The target is an AMP-binding enzyme from Microbacteriaceae: MERALASLPGCEACCAVALPDSKLGSIVAVVVEGDADALPTKAQMLGHLRAHLAPQFVPHRLYRAQLLPRTAGGKIRRAAVLDLVTAGEAVRL

Our starting binder is a nanobody, numbered sequentially along its chain: QVQLQESGGGLVQPGGSLRLSCIASGRTSSIYAAGWFRQVPGKERTFVSGIQFNDGSLYYVNSVKGRFTISRDRAKNTVYLQMNSLKPEDTAVYYCAALDLSTVEIYWGQGTQVTVSS

Predicted structure:
């Protein structure tokens, strides 16, 4: 799903995370790196995901953050992105 | 890691039935969703049917609605695709895929051939 969203210009840096949910137990969210005015709209992101993913794999939620945490080698650290979201430091779209 | 193994493919006449099985092994307790895809040589893999384990939602491509049924057996870590009223255009390699929450990655099986021919 990260590759599906990353093919939309402006969303090249993103990370999928699993979040707890009171109704569903867990949900999948994607956090995209960028400023609100530089990113596609929520509707454009969802439309792109639905066009490129099977319906059971479409994430329930989208977030943005100015910077996603990375290793020294440039790999996005999924656990650190999850911490970012649970701490309320990412913007829910 | 999750490993997926498809079975149940074969040769069948038009109007016939097959049941595909997808058995998951490894760390299966965190599988969130699964589904079936199919590929004809020279074309991209296309969606057939899916199931989301959290809410029980079922999904089908329009061309198989009413003919195919996806289901699962939680105890056996198995997802099924019951294929009825098979048509020559259903001929493909069928792949199982599952989304694992622990890695947030989609894992694929090796595929099973389904051939519908008189």
């Amino acid at each position: 799903m990260e590759r599906a969203l990353a093919s939309l210009p402006g969303c090249e840096a993103c990370c999928a995370v699993a979040l707890p949910d009171s109704k569903l137990g867990s949900i999948v969210a994607v956090v995209v790196e960028g400023d609100a005015d530089a990113l596609p709209t929520k509707a454009q992101m969802l439309g792109h995901l639905r066009a490129h993913l099977a319906p059971q794999f479409v994430p329930h939620r989208l977030y943005r953050a100015q910077l996603l945490p990375r290793t020294a080698g440039g790999k996005i650290r999924r656990a650190a992105v999850l911490d970012l979201v649970t701490a309320g430091e990412a913007v829910r779209l | 890691q999750v490993q997926l193994q498809e079975s149940g493919g074969g040769l069948v006449q038009p109007g016939g039935s097959l049941r595909l099985s997808c058995i998951a092994s490894g760390r299966t307790s965190s599988i969130y969703a699964a589904g079936w895809f199919r590929q004809v040589p020279g074309k991209e893999r296309t969606f057939v049917s899916g199931i989301q384990f959290n809410d029980g939602s079922l999904y089908y491509v329009n061309s198989v609605k009413g003919r195919f049924t996806i289901s699962r057996d939680r105890a056996k870590n198995t997802v099924y695709l019951q294929m009825n009223s098979l048509k020559p255009e259903d001929t493909a390699v069928y792949y199982c895929a599952a989304l694992d929450l622990s890695t947030v990655e989609i894992y694929w099986g090796q595929g099973t051939q389904v051939t519908v021919s008189s």

The structures and binding effects we discuss are all computed predictions, not measurements.

Swapped into the starting design, our first baseline, Gln52→Ile + Val104→Phe is predicted to boost binding. In CDR2, Ile52 packs against target Gln56, which the glutamine only grazed. In CDR3, Phe104 keeps valine's contacts with target Ala16, Val17 and Arg78 and adds Ala18 and Val28, so the ring plausibly covers this largely nonpolar patch better. Binder Glu105 also gains a salt bridge to target Arg3. We can't divide the credit, and both mutations enter the baseline.

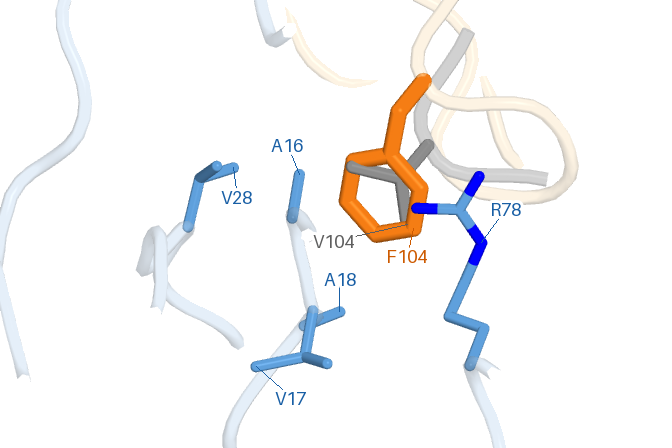
Here is Val104→Phe, old side chain gray and new one orange, with target Ala16, Val17, Ala18, Val28 and Arg78 in blue. In every panel, a dashed line is a polar contact in that particular model; a bond that most other predictions lack is treated as absent in the text.

Next to the baseline, the Ile52→Asn + Leu101→Lys mutant is predicted to bind worse. Asn52 adds a hydrogen bond to the backbone of target Gln56, and Lys101, replacing a loosely engaged CDR3 leucine, makes one to target Ser26. But binder Ala34 and Asn54 lose their bonds to those same residues, so the polar side chains may simply trade one bond for another.

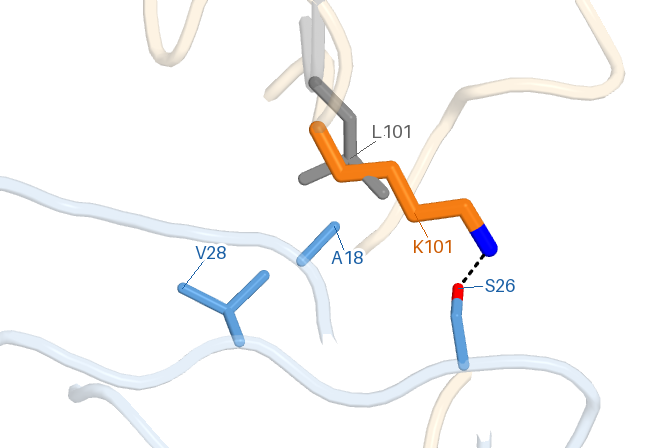
Leu101→Lys appears beside target Ala18, Ser26 and Val28.

With Ile52→Leu + Tyr59→Phe included, the binder is expected to track the baseline closely. Leu52 eases away from target Gln56, while Phe59, also in CDR2, lies against target Pro55 and Gln56 just as tyrosine did. That suggests the ring matters more than its hydroxyl. We keep the baseline as it is.

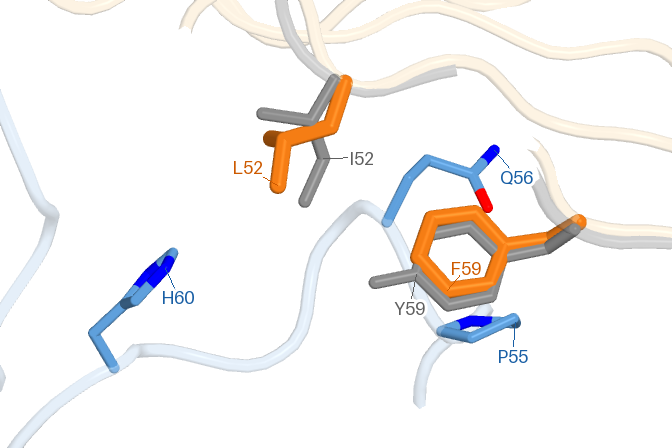
Tyr59→Phe + Ile52→Leu is drawn with target Pro55, Gln56 and His60.

All told, the Ala33→Ser + Ile52→Ser + Asn54→Gly + Phe104→Ala mutant binds far more weakly in the prediction. Ala104 meets target Glu2 but gives up the whole patch the ring covered. Ser52 only skims target Gln56, and Gly54 loses asparagine's hydrogen bonds to the backbone of target Leu24 and Ser26. These losses apparently outweigh a new bond from Ser33 to the target's Gln56 backbone.

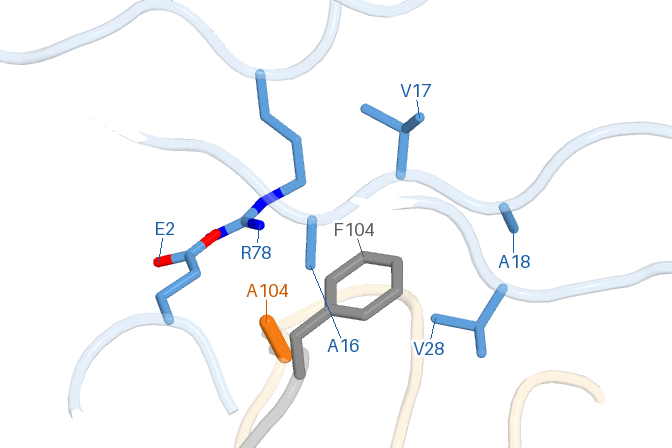
Phe104→Ala is shown with target Glu2, Ala16, Val17, Ala18, Val28 and Arg78.

In this binder, Ile51→Leu + Asn54→Tyr reduces predicted binding. Either residue at CDR2 position 51 hardly reaches the target. Tyr54 exchanges asparagine's hydrogen bonds for packing against target Asp21, Leu24, Ile27 and His60, while binder Ala34 loses its bond to target Gln56. The added bulk doesn't seem to repay the lost bonds.

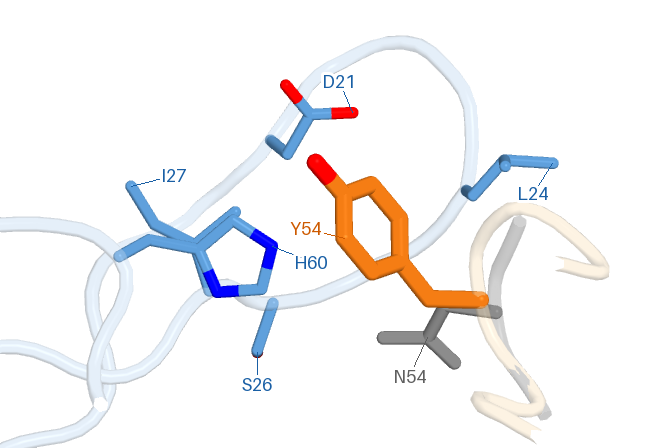
Asn54→Tyr sits among target Asp21, Leu24, Ser26, Ile27 and His60.

Swapped into the baseline, Tyr32→Phe + Ile52→Gln + Asn54→Gly + Phe104→Val severely impairs modelled binding. In CDR1, Phe32 rests against target His60 without tyrosine's hydrogen bond, and Gln52 now bonds to that histidine. Gly54 again forfeits the bonds to the target backbone, Val104 falls short of target Ala18 and Val28, and binder Glu105 loses its salt bridge. Undoing both of our first mutations probably contributes to the drop.

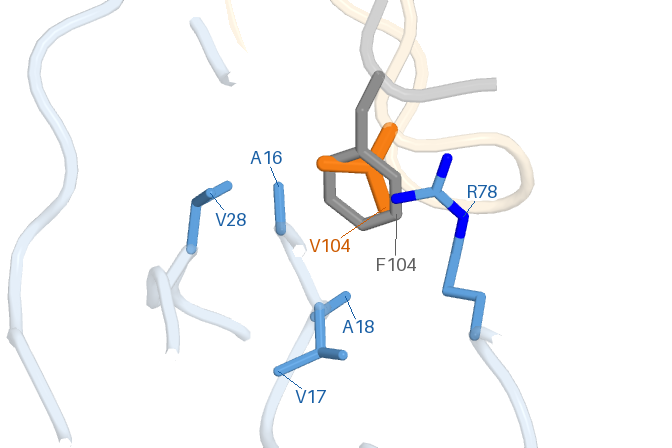
Phe104→Val faces target Ala16, Val17, Ala18, Val28 and Arg78.

Next to the baseline, the Ile51→Leu + Ile52→Leu + Asn54→His + Phe104→Glu mutant is predicted to bind far worse. No reliable bound structure emerges, so we have no new contacts to read. One suspect is the carboxylate at 104, which would be costly to bury where the ring sat.

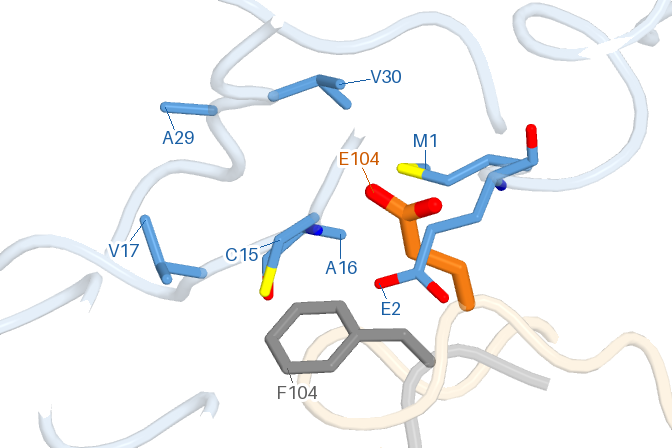
Phe104→Glu is laid onto the baseline's pose, near target Met1, Glu2, Ala16, Val17 and Val30.

As long as Ala33→Ser + Asp55→Met is included, the binder is expected to outbind the baseline. In CDR1, Ser33 hydrogen-bonds to the backbone of target Gln56, although binder Ala34 loses its own bond to that residue. In CDR2, Met55 extends aspartate's contact with target Leu24 to Ile27 and His60, which plausibly suits a flexible, nonpolar side chain. Either mutation could be responsible, and both join the baseline.

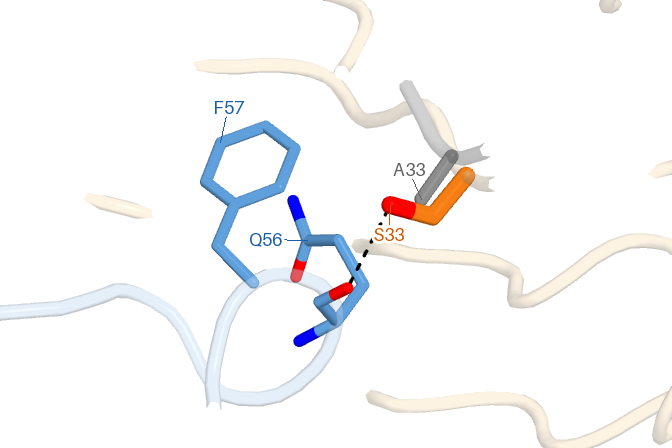
Ala33→Ser is seen against target Gln56 and Phe57.

All told, the Gly35→Tyr + Phe104→Trp mutant is computed to bind much more weakly. It can't be placed on the target with confidence, so contacts offer no explanation. Crowding is possible: Gly35 in CDR1 lies close to target Gln56, and tryptophan may overfill the space that phenylalanine fits.

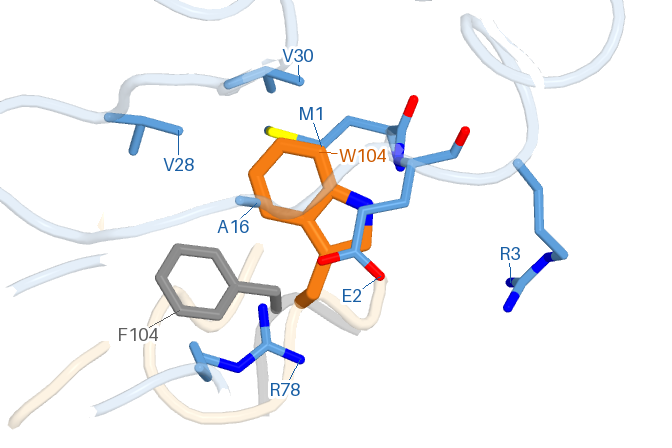
Phe104→Trp is overlaid on the baseline's pose, with target Arg3, Ala16, Val28, Val30 and Arg78.

In this binder, Ser33→Phe + Glu105→Tyr sharply reduces predicted binding. Again the docking is uncertain, so we can reason only from the old contacts. Large rings replace both the small side chain bonded to target Gln56 and the charge paired with target Arg3, and either could hurt.

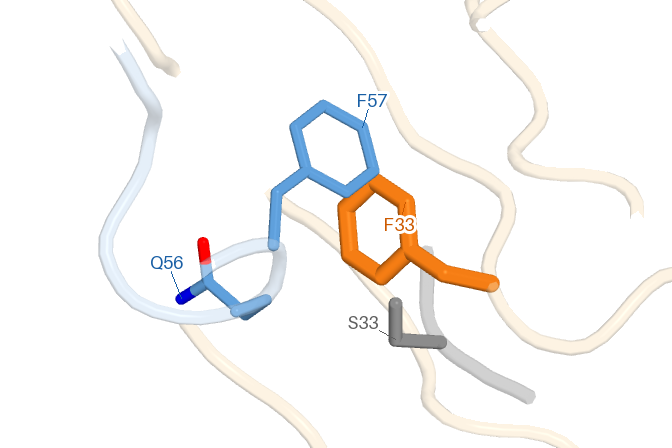
Ser33→Phe appears with target Gln56 and Phe57.

Swapped into the baseline, Tyr32→Phe + Ile51→His + Met55→Gly + Leu58→Thr boosts predicted binding. Where Tyr32 leaned on target Val28, Phe32 also engages Ile27 and His60, perhaps settling closer without the hydroxyl. Gly55 surrenders methionine's packing, but binder Ile52 now reaches target Leu24. Position 51 stays marginal, and 58 has no lasting contact before or after. Since Phe32 also appeared in a much poorer mutant, context seems to matter. All four mutations go into the baseline.

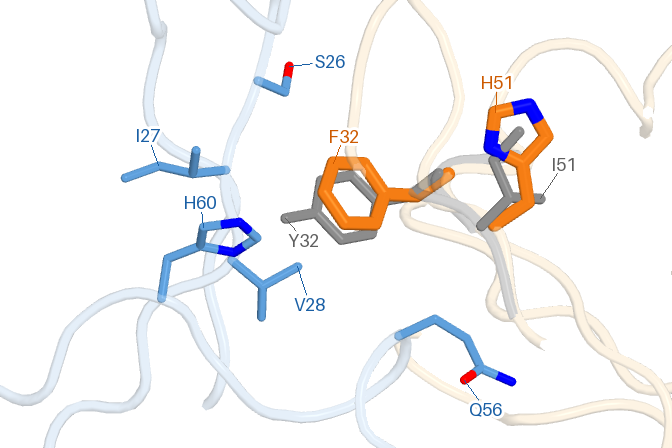
Tyr32→Phe + Ile51→His is drawn with target Ser26, Ile27, Val28, Gln56 and His60.

Next to this baseline, the Phe32→Leu + Asn54→Asp + Thr103→Ser + Glu105→Asp mutant is predicted to bind far worse. Leu32 meets target Ser26 in place of Ile27, Val28 and His60. Asp105 keeps its charge but loses the salt bridge to target Arg3, presumably because it is too short. Asp54 picks up target Leu24 as binder Ile52 lets go, and position 103 remains peripheral.

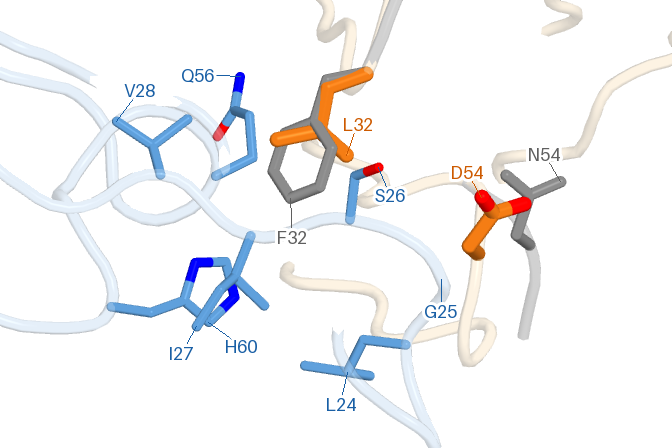
Phe32→Leu + Asn54→Asp is shown with target Leu24, Ser26, Ile27, Val28 and His60.

With His51→Asn + Phe104→Glu included, the binder is expected to underperform the baseline by a wide margin. Position 51 still only brushes target Gln56. Glu104 forms a salt bridge with target Arg78, yet abandons Val17, Ala18 and Val28. An attractive charge pair, it seems, is a poor substitute for that nonpolar packing.

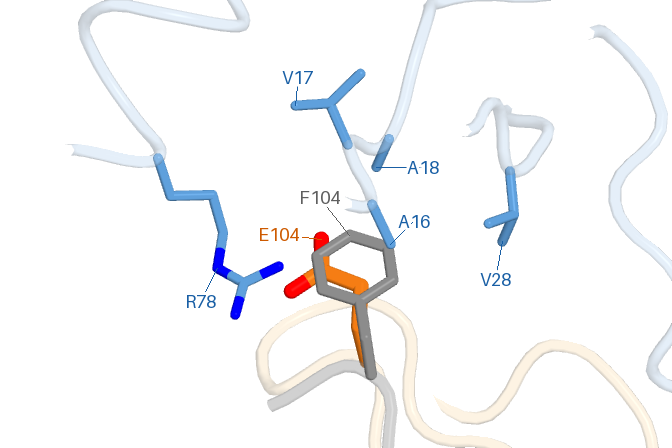
Phe104→Glu lies beside target Ala16, Val17, Ala18, Val28 and Arg78.

All told, the Phe53→Tyr + Leu101→Tyr mutant has far weaker computed binding. In CDR2, position 53 loses a faint contact with target Leu24, and binder Ile52 loses its packing there too. Tyr101 presses on target Ala18, which leucine only grazed, and binder Asn54 regains a bond to target Ser26. These modest shifts don't explain so large a drop.

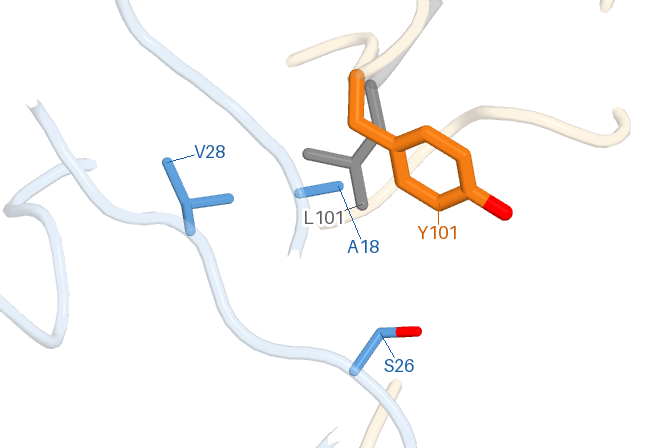
Leu101→Tyr is seen with target Ala18, Ser26 and Val28.

In this binder, Phe53→Tyr + Gly55→Ala + Tyr59→Leu + Ala97→Trp greatly reduces modelled binding. There is no trustworthy complex to inspect. Still, Ala97 in CDR3 already touches target Phe57, so tryptophan may not fit, and Leu59 removes the ring that lay against target Pro55 and Gln56.

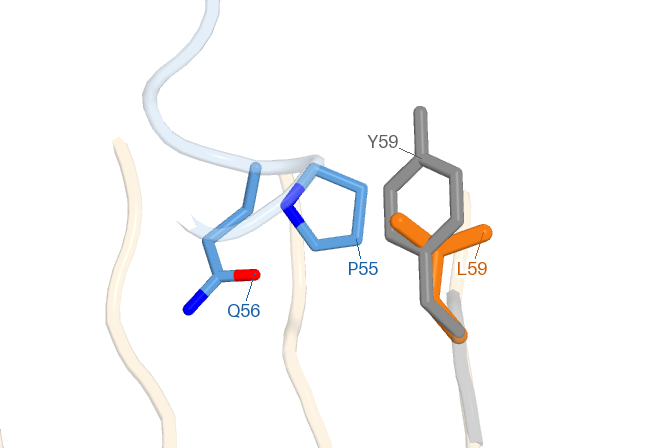
Tyr59→Leu is placed on the baseline's pose, beside target Pro55 and Gln56.

Swapped into the baseline, Phe32→His + Phe104→Leu is predicted to impair binding. The more polar His32 loses the packing against target Ile27, Val28 and His60. Leu104 holds on to target Ala16, Val17, Val28 and Arg78 but misses Ala18, so it looks like a partial stand-in for the ring.

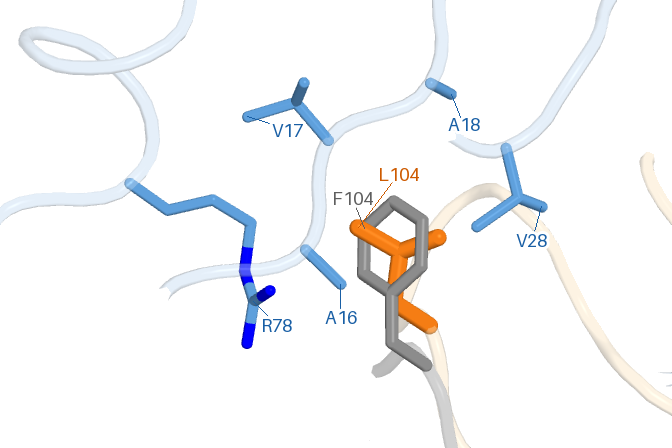
Phe104→Leu faces target Ala16, Val17, Ala18, Val28 and Arg78.

Next to the baseline, the Gly35→Leu + Gly50→Ser mutant is expected to bind far worse. Its position on the target is unresolved. Both glycines, in CDR1 and CDR2, sit at the edge of contact with target Gln56, and side chains there may take up room that it needs.

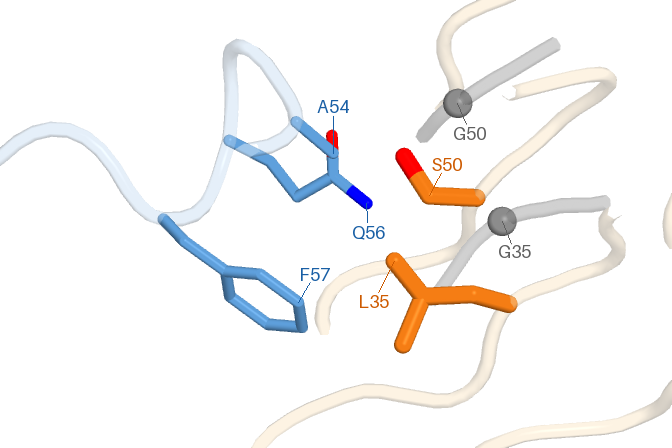
Gly35→Leu + Gly50→Ser appears with target Ala54, Gln56 and Phe57.

As long as Tyr59→Gln + Ile106→Leu is included, predicted binding falls far below the baseline. Gln59 keeps contact with target Pro55 but loses Gln56, while Leu106 in CDR3 meets target Phe57 as isoleucine did. The missing ring is the more visible cause, though the altered shape at 106 may also count.

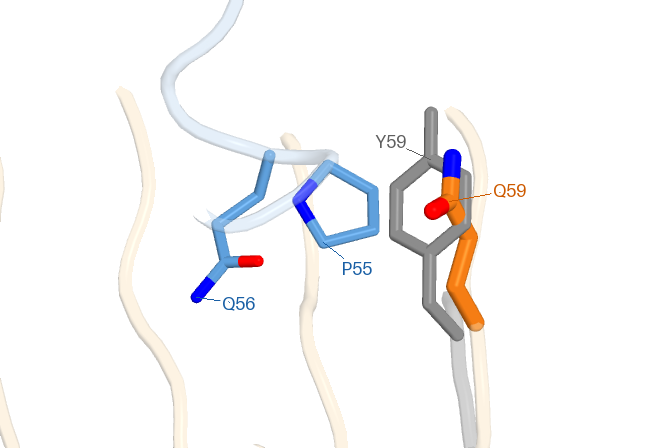
Tyr59→Gln is drawn against target Pro55 and Gln56.

Our best design, then, carries Tyr32→Phe + Ala33→Ser + Ile51→His + Gln52→Ile + Asp55→Gly + Leu58→Thr + Val104→Phe. It is predicted to bind far better than the start, through a confidently modelled interface.

Here is its sequence: QVQLQESGGGLVQPGGSLRLSCIASGRTSSIFSAGWFRQVPGKERTFVSGHIFNGGSTYYVNSVKGRFTISRDRAKNTVYLQMNSLKPEDTAVYYCAALDLSTFEIYWGQGTQVTVSS

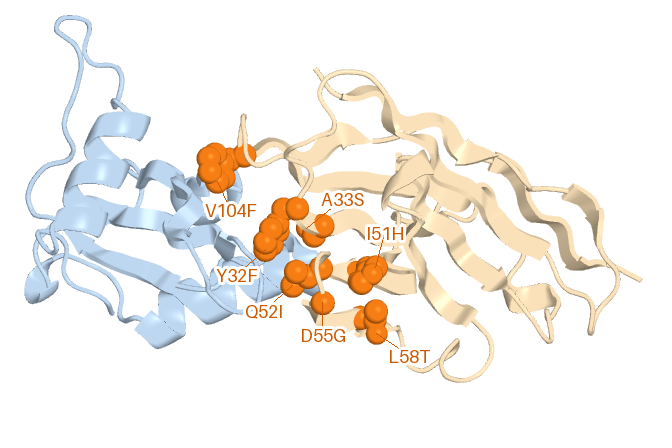
The whole final complex has the target in pale blue, the binder in pale orange, and side chains that differ from the start as orange spheres.

So what does this target want? Our mutations always came in groups, so each preference is an inference. The predictions favor phenylalanine at binder position 104, covering target Ala16, Val17, Ala18, Val28 and Arg78, and an aromatic residue at 32, where phenylalanine meets target Ile27, Val28 and His60. They also favor glutamate at 105, long enough to pair with target Arg3.

The target helix bearing Pro55, Gln56 and Phe57 seems to want a close enclosure. On the binder, that means a small residue such as serine at 33, isoleucine or leucine at 52, and tyrosine or phenylalanine at 59. Ala97, Leu99 and Ile106 add nonpolar packing, as do framework Phe37 and Phe47, although Leu99 and the framework pair were never varied.

The predictions disfavor bulk at binder positions 33, 35 and 97, a charged, smaller or oversized residue at 104, and loss of the ring at 59. They also argue against giving up well-fitted nonpolar packing to gain a hydrogen bond or a salt bridge.